Mutational analysis of a nanobody against a deazaflavin-dependent oxidoreductase

The target is a deazaflavin-dependent oxidoreductase of the nitroreductase family, from Mycobacteriales; the sequence may represent one domain of the protein. The site comprises a helical stretch near the N-terminus and neighboring loops. All structures and effects on binding described here are computed, and none has been tested experimentally.

Target: MPVSEVKHVNEAVIAEFRANAGKVGGILDGIPVVLLHHTGAKTGQPRITPLCLFELGDRRFVPGSFSGRPIDPAWVHNVRAHPDIRAEIGTHTYTATARELPTTERDPIFNQLAETIPTYAQYQARTERVIPIFELTNLRRIDN

Starting nanobody (VHH): EVQLVESGGGLVQAGGSLRLSCVASGITLDGRVLAWYRQPPGNERDWVATIFSKTKLYADSVKGRFTVSRDNAKNTLYLQMNSLEPEDTATYYCWDYLNRIWGQGTLVTVSS

Predicted complex (target, then binder):
Amino acid sequence: MPVSEVKHVNEAVIAEFRANAGKVGGILDGIPVVLLHHTGAKTGQPRITPLCLFELGDRRFVPGSFSGRPIDPAWVHNVRAHPDIRAEIGTHTYTATARELPTTERDPIFNQLAETIPTYAQYQARTERVIPIFELTNLRRIDN
Amino acid sequence: EVQLVESGGGLVQAGGSLRLSCVASGITLDGRVLAWYRQPPGNERDWVATIFSKTKLYADSVKGRFTVSRDNAKNTLYLQMNSLEPEDTATYYCWDYLNRIWGQGTLVTVSS
């Protein structure tokens, strides 16, 4: 699938997020969303990608599901190269570090995600790729 | 079986208007990310408009002239095209992001 098609989908979700205090409607209604600000691994260019945000207590996770496709999404490669990121959650912006979970930690978290949001079990069933999970750590608010 | 069927294309004079329809079967359009693309003769497909929830986005070349909308009761996506120009001549396709499905297209020809 061409990257340009995904670009306009992301633009629509970002616009909805910003217009509605971090809430996104439609098929994403009721699902927490984060706008991840990341740096292109090859280009150095700033990028913003809306992601489903999975919260467990005070811990925050973003899965690299790419709808169950057999390859990692570009943002996964970018945060591996540049783990210091910014995150928009609700109406606030934070600096944070994206920590990729090792397998022994990732597997239990993914199981909880899939129990909570069954769609993620469907995504994993579509691919032999182990869907990575990143934890957003060291969140520090940088706006009012 | 999931299908998207475009209609409403035809021959129109410059400055005229057309409304394109995209009727879906096998899926419900409500809440989905839907788009219109167009392919001018001999060229690649170009993005025209996207609709998602309350948000509508347009390519710069059509902004102010085209309006995307959705009628959930009729399970139909629309593209209202006003002030048509010869450069709008193309086959127009509707697209559903989630299922990665294209329609078969409807031809719009704008004469000067």

Residues are numbered sequentially along each chain, without an antibody numbering scheme. Mutations always belong to the binder. Each step modifies the incumbent, the best design so far, and is compared with it.

Step 1. G31V and W95K alter CDR1, where G31 makes a backbone-to-backbone hydrogen bond with target I27, and CDR3, where W95 rests on target E5 and V9. Predicted binding falls sharply, and the starting design remains the incumbent. The variant has no reliable pose. Valine may restrict a backbone that needs glycine's freedom, while lysine replaces a broad ring with a charged chain beside nonpolar V9.

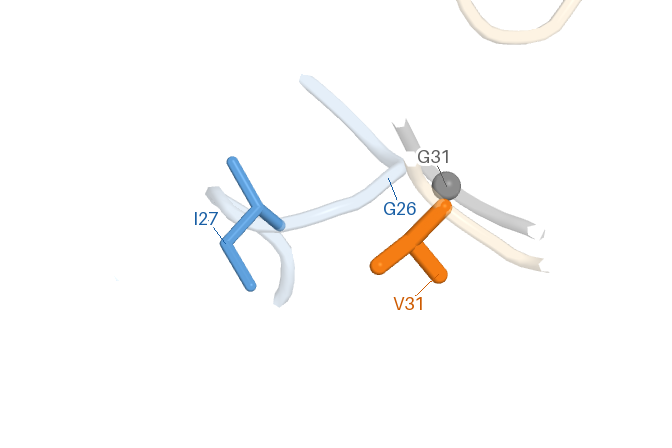
G31V near target G26 and I27, with the old side chain gray, the new one orange and target residues blue. These views use one predicted model apiece and draw its polar contacts as dashes; the text counts only contacts that most of the models share.

Step 2. S53F and T55S change CDR2 residues that both hydrogen-bond to target E16; S53 also lies against target G25, and T55 against target A12. The model flags a large affinity loss, so neither mutation is kept. No dependable placement emerges. Phenylalanine adds bulk and cannot donate a side-chain hydrogen bond, and serine lacks the methyl group that may seat T55 on the helix.

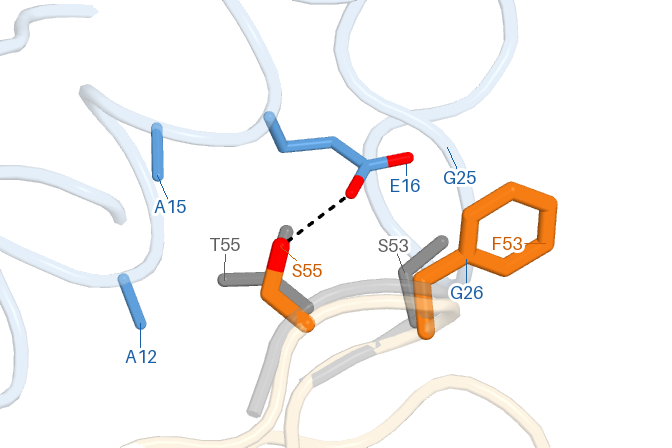
S53F and T55S with target A12, A15, E16, G25 and G26.

Step 3. F52M, S53V, W95F and Y97H are made together. In CDR2, F52 covers target A12, V13, V24 and L28, and S53 bonds to target E16; in CDR3, W95 and Y97 share target V9. Computed affinity is far lower, and the incumbent stands. The binding mode is unresolved. Reduced aromatic surface and the missing hydroxyl at 53 are plausible causes that cannot be separated here.

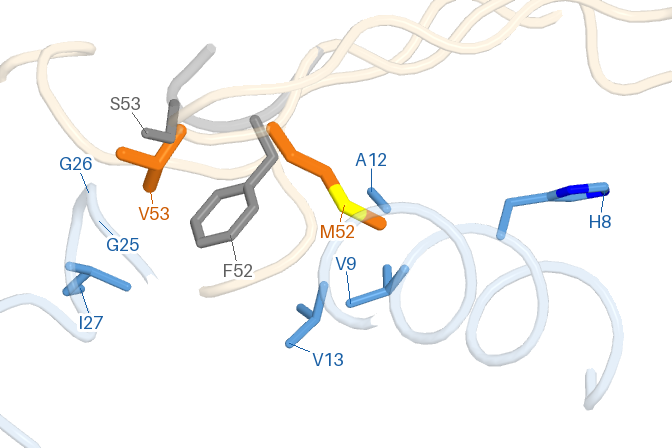
F52M and S53V, overlaid on the incumbent's pose, with target H8, V9, A12, V13 and G25 to I27.

Step 4. G31A adds a methyl group where the binder backbone meets target I27, and F52M replaces the ring spanning the target's helix and loop. The modeled interface is much less stable, and the pair is discarded. Again the pose is uncertain. Methionine is hydrophobic but flexible, so it may substitute poorly for a flat ring, although alanine could also be responsible.

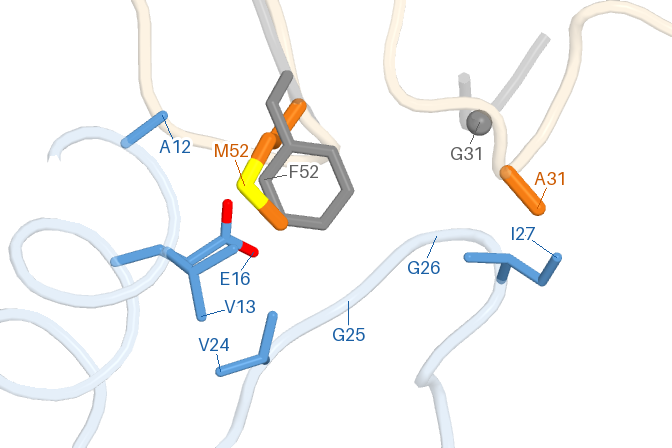
F52M and G31A with target A12, V13, E16 and V24 to I27.

Step 5. F52S and L57S replace the ring on target A12, V13, V24 and L28 and the CDR2 leucine on target E11 and A12. Binding is predicted to drop steeply, leaving the incumbent unchanged. No convincing complex forms in the model. Small polar serines probably leave the nonpolar face around A12 uncovered.

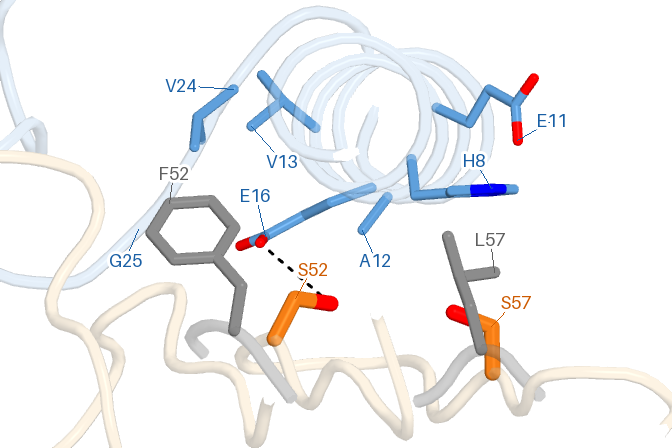
F52S and L57S with target H8, E11, A12, V13, E16, V24 and G25.

Step 6. R32L replaces a CDR1 arginine with no consistent target contact, and Y97F removes the hydroxyl from a ring touching target M1 and V9. The prediction indicates an affinity gain, and this variant becomes the incumbent. L32 grazes target I27, F97 retains V9, and binder T55 adds a backbone hydrogen bond to target E16. Less polar side chains may suit these hydrophobic neighbors, but the small local changes do not fully explain the gain.

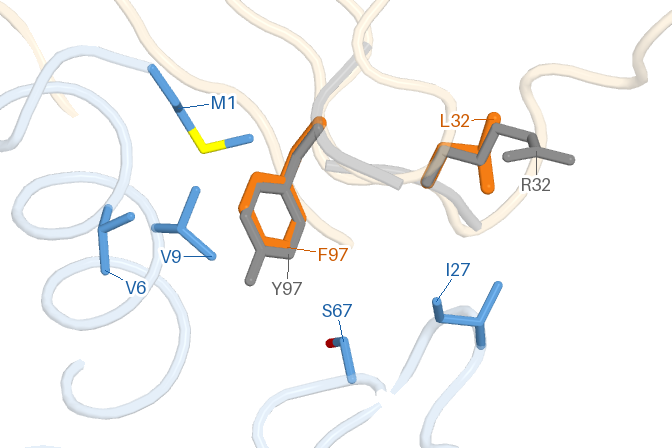
Y97F and R32L with target M1, V6, V9, I27 and S67.

Step 7. G31Q, V33T, L57I and F97Y affect the backbone bond to target I27, the packing of V33 and F97 on target V9, and that of L57 on target E11 and A12. Computed affinity is lower, and the step 6 design is retained. Q31 loses the backbone bond and only brushes I27. T33 keeps V9, I57 meets target H8 and A12, and Y97 reaches target E5, V6 and V9. Binder F52 leaves A12, and T55 loses its backbone bond to target E16. Weakened backbone anchoring may outweigh the added packing.

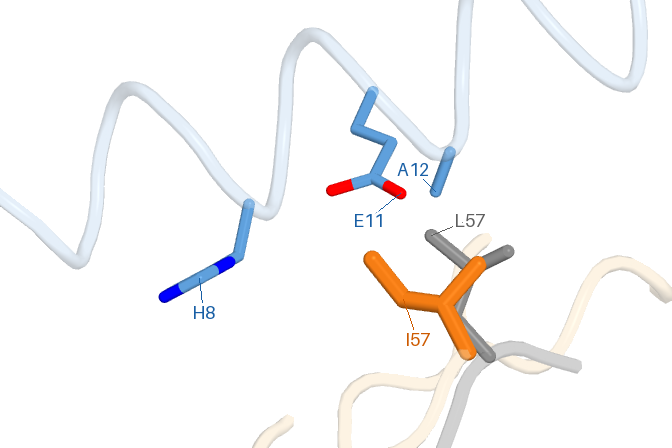
L57I with target H8, E11 and A12.

Step 8. V33I enlarges a CDR1 residue on target V9, and S53N replaces the serine contacting target E16 and G25. The interface is predicted to be more stable, and both mutations carry forward. I33 bridges target V9 and I27. N53 packs against E16 without serine's hydrogen bond, while binder F52 gains contact with E16 and T55 with target A15 and E16. A closer fit along the helix may account for the improvement.

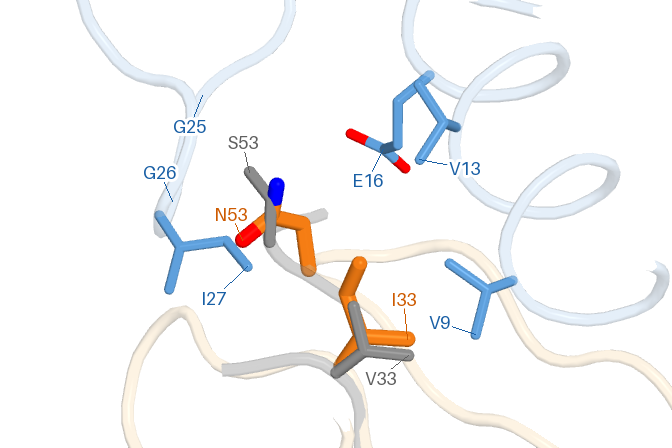
S53N and V33I with target V9, V13, E16, G25, G26 and I27.

Step 9. F52R, N53R, K54G and W95V change the ring on target A12, V13, E16 and V24, the asparagine beside E16, the lysine whose backbone bonds to E16, and the tryptophan on target V9. Expected binding declines greatly, and all are dropped. The model cannot place the variant with confidence. Arginines might complement E16, but they probably cannot make up for the lost aromatic packing.

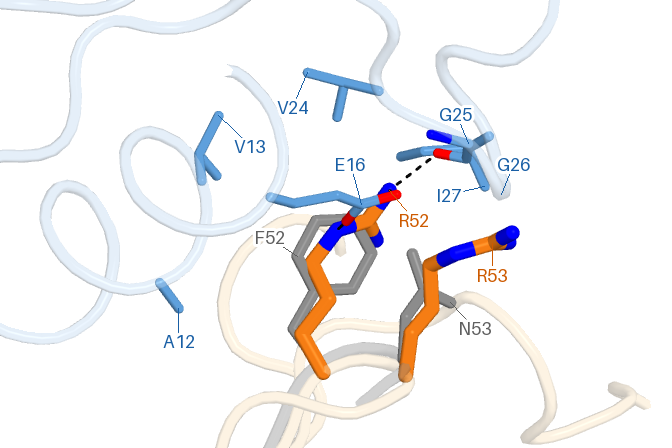
F52R and N53R with target A12, V13, E16 and V24 to I27.

Step 10. F52R and L57T alter the residues that share target A12, with F52 extending toward target V24 and L57 toward target E11. A large affinity loss is forecast, so the step 8 design stays. No trustworthy pose is available. As in step 5, polar replacements appear ill suited to this largely hydrophobic patch.

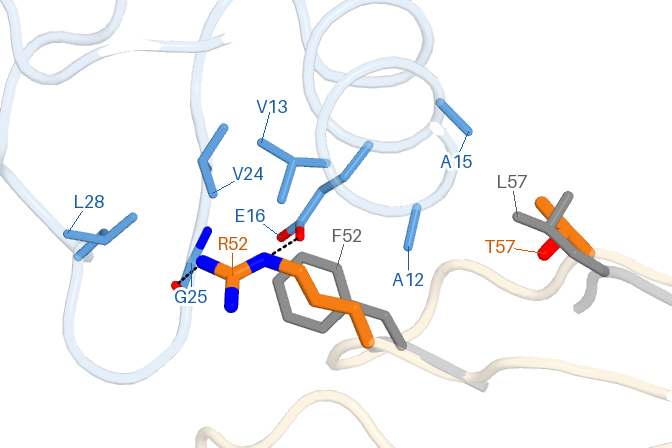
F52R and L57T with target A12, V13, A15, E16, V24, G25 and L28.

Step 11. T55H replaces the threonine that packs on target A12, A15 and E16 and bonds to E16 through both backbone and side chain. L98I changes a CDR3 residue in marginal contact with target I27. Computed affinity is much reduced, and the incumbent holds. H55 keeps a hydrogen bond to E16 but loses A15, and the backbone bonds from positions 54 and 55 disappear, as does binder I33's contact with I27. I98 packs on target P2 and I27, and binder W47 and T50 bond to target H8. These additions apparently fail to offset a loosened CDR2.

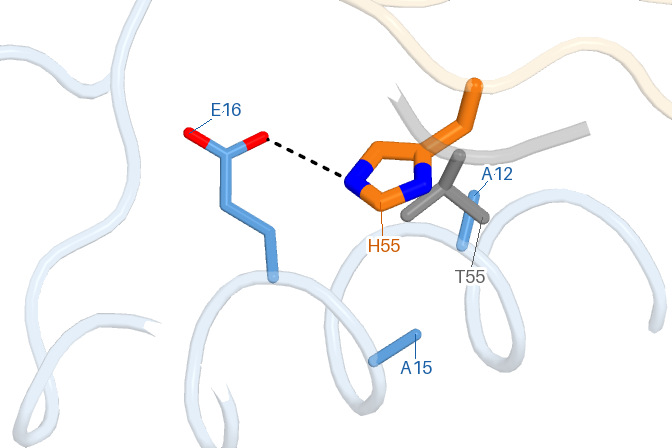
T55H with target A12, A15 and E16.

Step 12. L32F, T50N, T55S and L98K involve the leucines grazing target I27, a CDR2 threonine lightly touching target H8 and A12, and the threonine bonded to target E16. The modeled interface is far less stable, and none is adopted. Its geometry is undetermined. The lost methyl at 55 or a charge beside I27 could contribute, but neither is isolated.

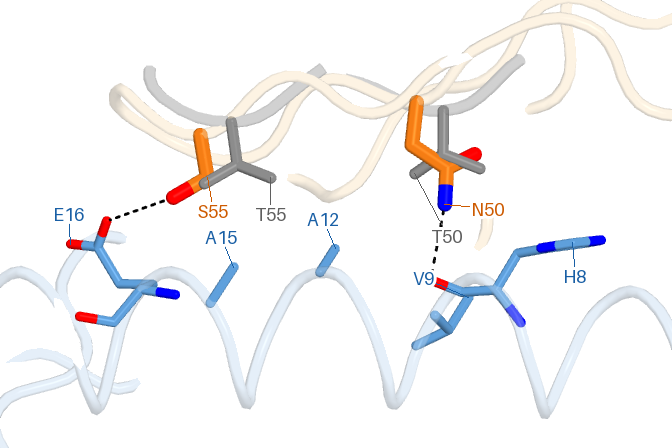
T55S and T50N with target H8, V9, A12, A15 and E16.

Step 13. K54R and T55R alter neighbors whose backbones both bond to target E16, with T55 also contacting target A12 and A15. Predicted binding weakens markedly, and the incumbent is unchanged. R55 forms a salt bridge with E16, R54 bonds to target N20, and binder Y37 and T50 engage target H8. However, the backbone bonds to E16 and position 55's packing on A12 are gone. Close backbone approach seems more valuable here than charge pairing.

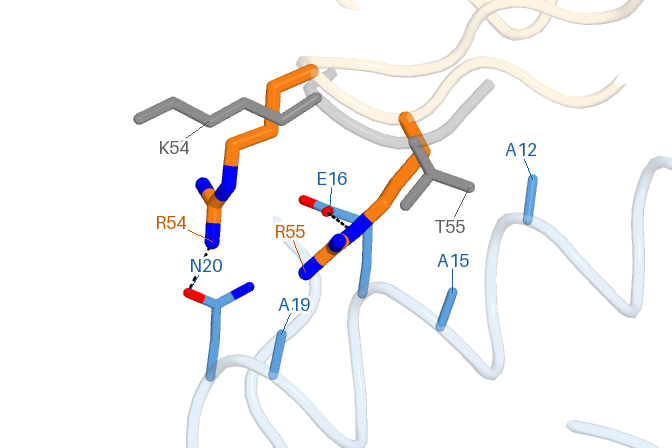
T55R and K54R with target A12, A15, E16, A19 and N20.

Step 14. I33L, L57I, L98W and R100E are combined. I33 touches target V9 and I27, L57 covers target E11 and A12, L98 skims I27, and CDR3 residue R100 lies near the like-charged target R69. The model signals an affinity gain, making this the new incumbent. W98 packs on target I27 and L28, L33 retains only V9, and I57 adds target H8. E100 sits loosely by target S67. Binder L32 now packs on I27, and framework Y37 packs against and bonds to H8. Broader loop coverage and relief of charge repulsion are plausible contributors. L57I also appeared in step 7, so its own effect is uncertain.

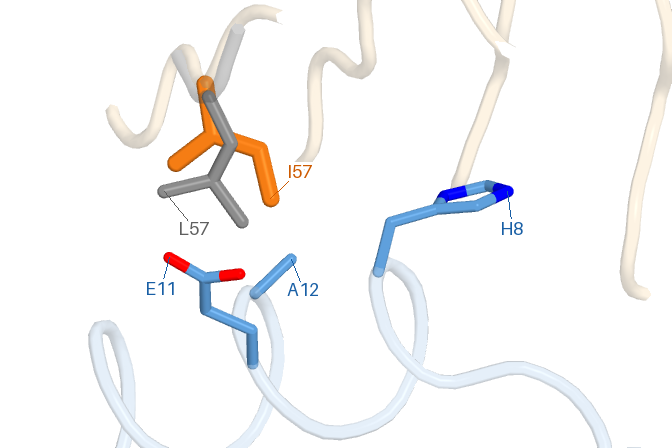
L57I with target H8, E11 and A12.

Step 15. L32F and W98V change the residues packed on target I27, of which W98 also reaches target L28. Computed affinity is far lower, and both are rejected. F32 and V98 still touch I27, but the L28 contact is lost. Binder Y37 and W95 no longer pack on target H8, and T50 loses its bond to it. Shrinking position 98 while enlarging 32 may shift the binder on the helix.

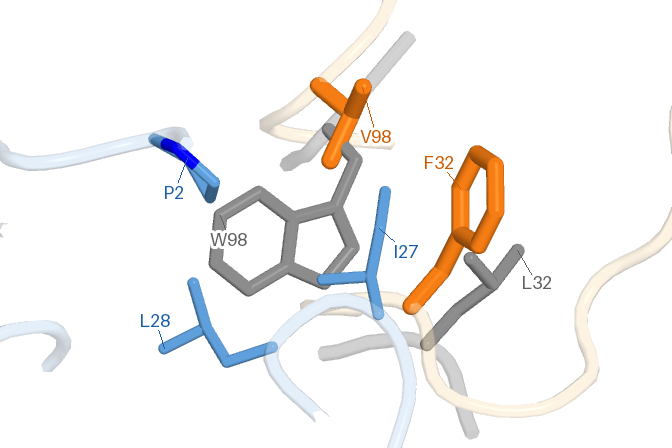
W98V and L32F with target P2, I27 and L28.

The step 14 design is the best overall, with a confidently modeled interface and much stronger predicted binding than the start. Its net mutations are R32L, V33L, S53N, L57I, Y97F, L98W and R100E.

Final nanobody: EVQLVESGGGLVQAGGSLRLSCVASGITLDGLLLAWYRQPPGNERDWVATIFNKTKIYADSVKGRFTVSRDNAKNTLYLQMNSLEPEDTATYYCWDFWNEIWGQGTLVTVSS

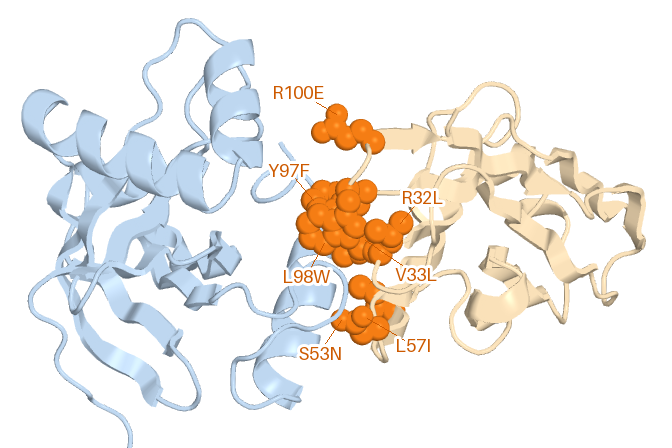
The final complex, with the target pale blue, the binder pale orange and side chains that differ from the start as orange spheres.

Because every step combines mutations, preferences at single positions remain inferences. The predictions favor hydrophobic coverage of the target's helix: binder F52 over A12, V13 and loop residue V24, aliphatic position 57 on H8, E11 and A12, and L33, W95 and F97 around V9. Target H8 accepts hydrogen bonding with binder Y37, W47 and T50. Target E16 appears best served by the backbones of binder K54 and T55, with compact threonine at 55 and a small polar residue at 53, where asparagine also bonds to the backbone of target G25. On the target's loop, the models favor binder G31 for backbone pairing with I27, L32 beside it, and a large aromatic at 98 reaching L28. They disfavor replacing G31, F52, T55 or W95, placing polar residues on the hydrophobic patches, and trading backbone bonds for a salt bridge; positive charge at binder position 100, near target R69, may also be worth avoiding.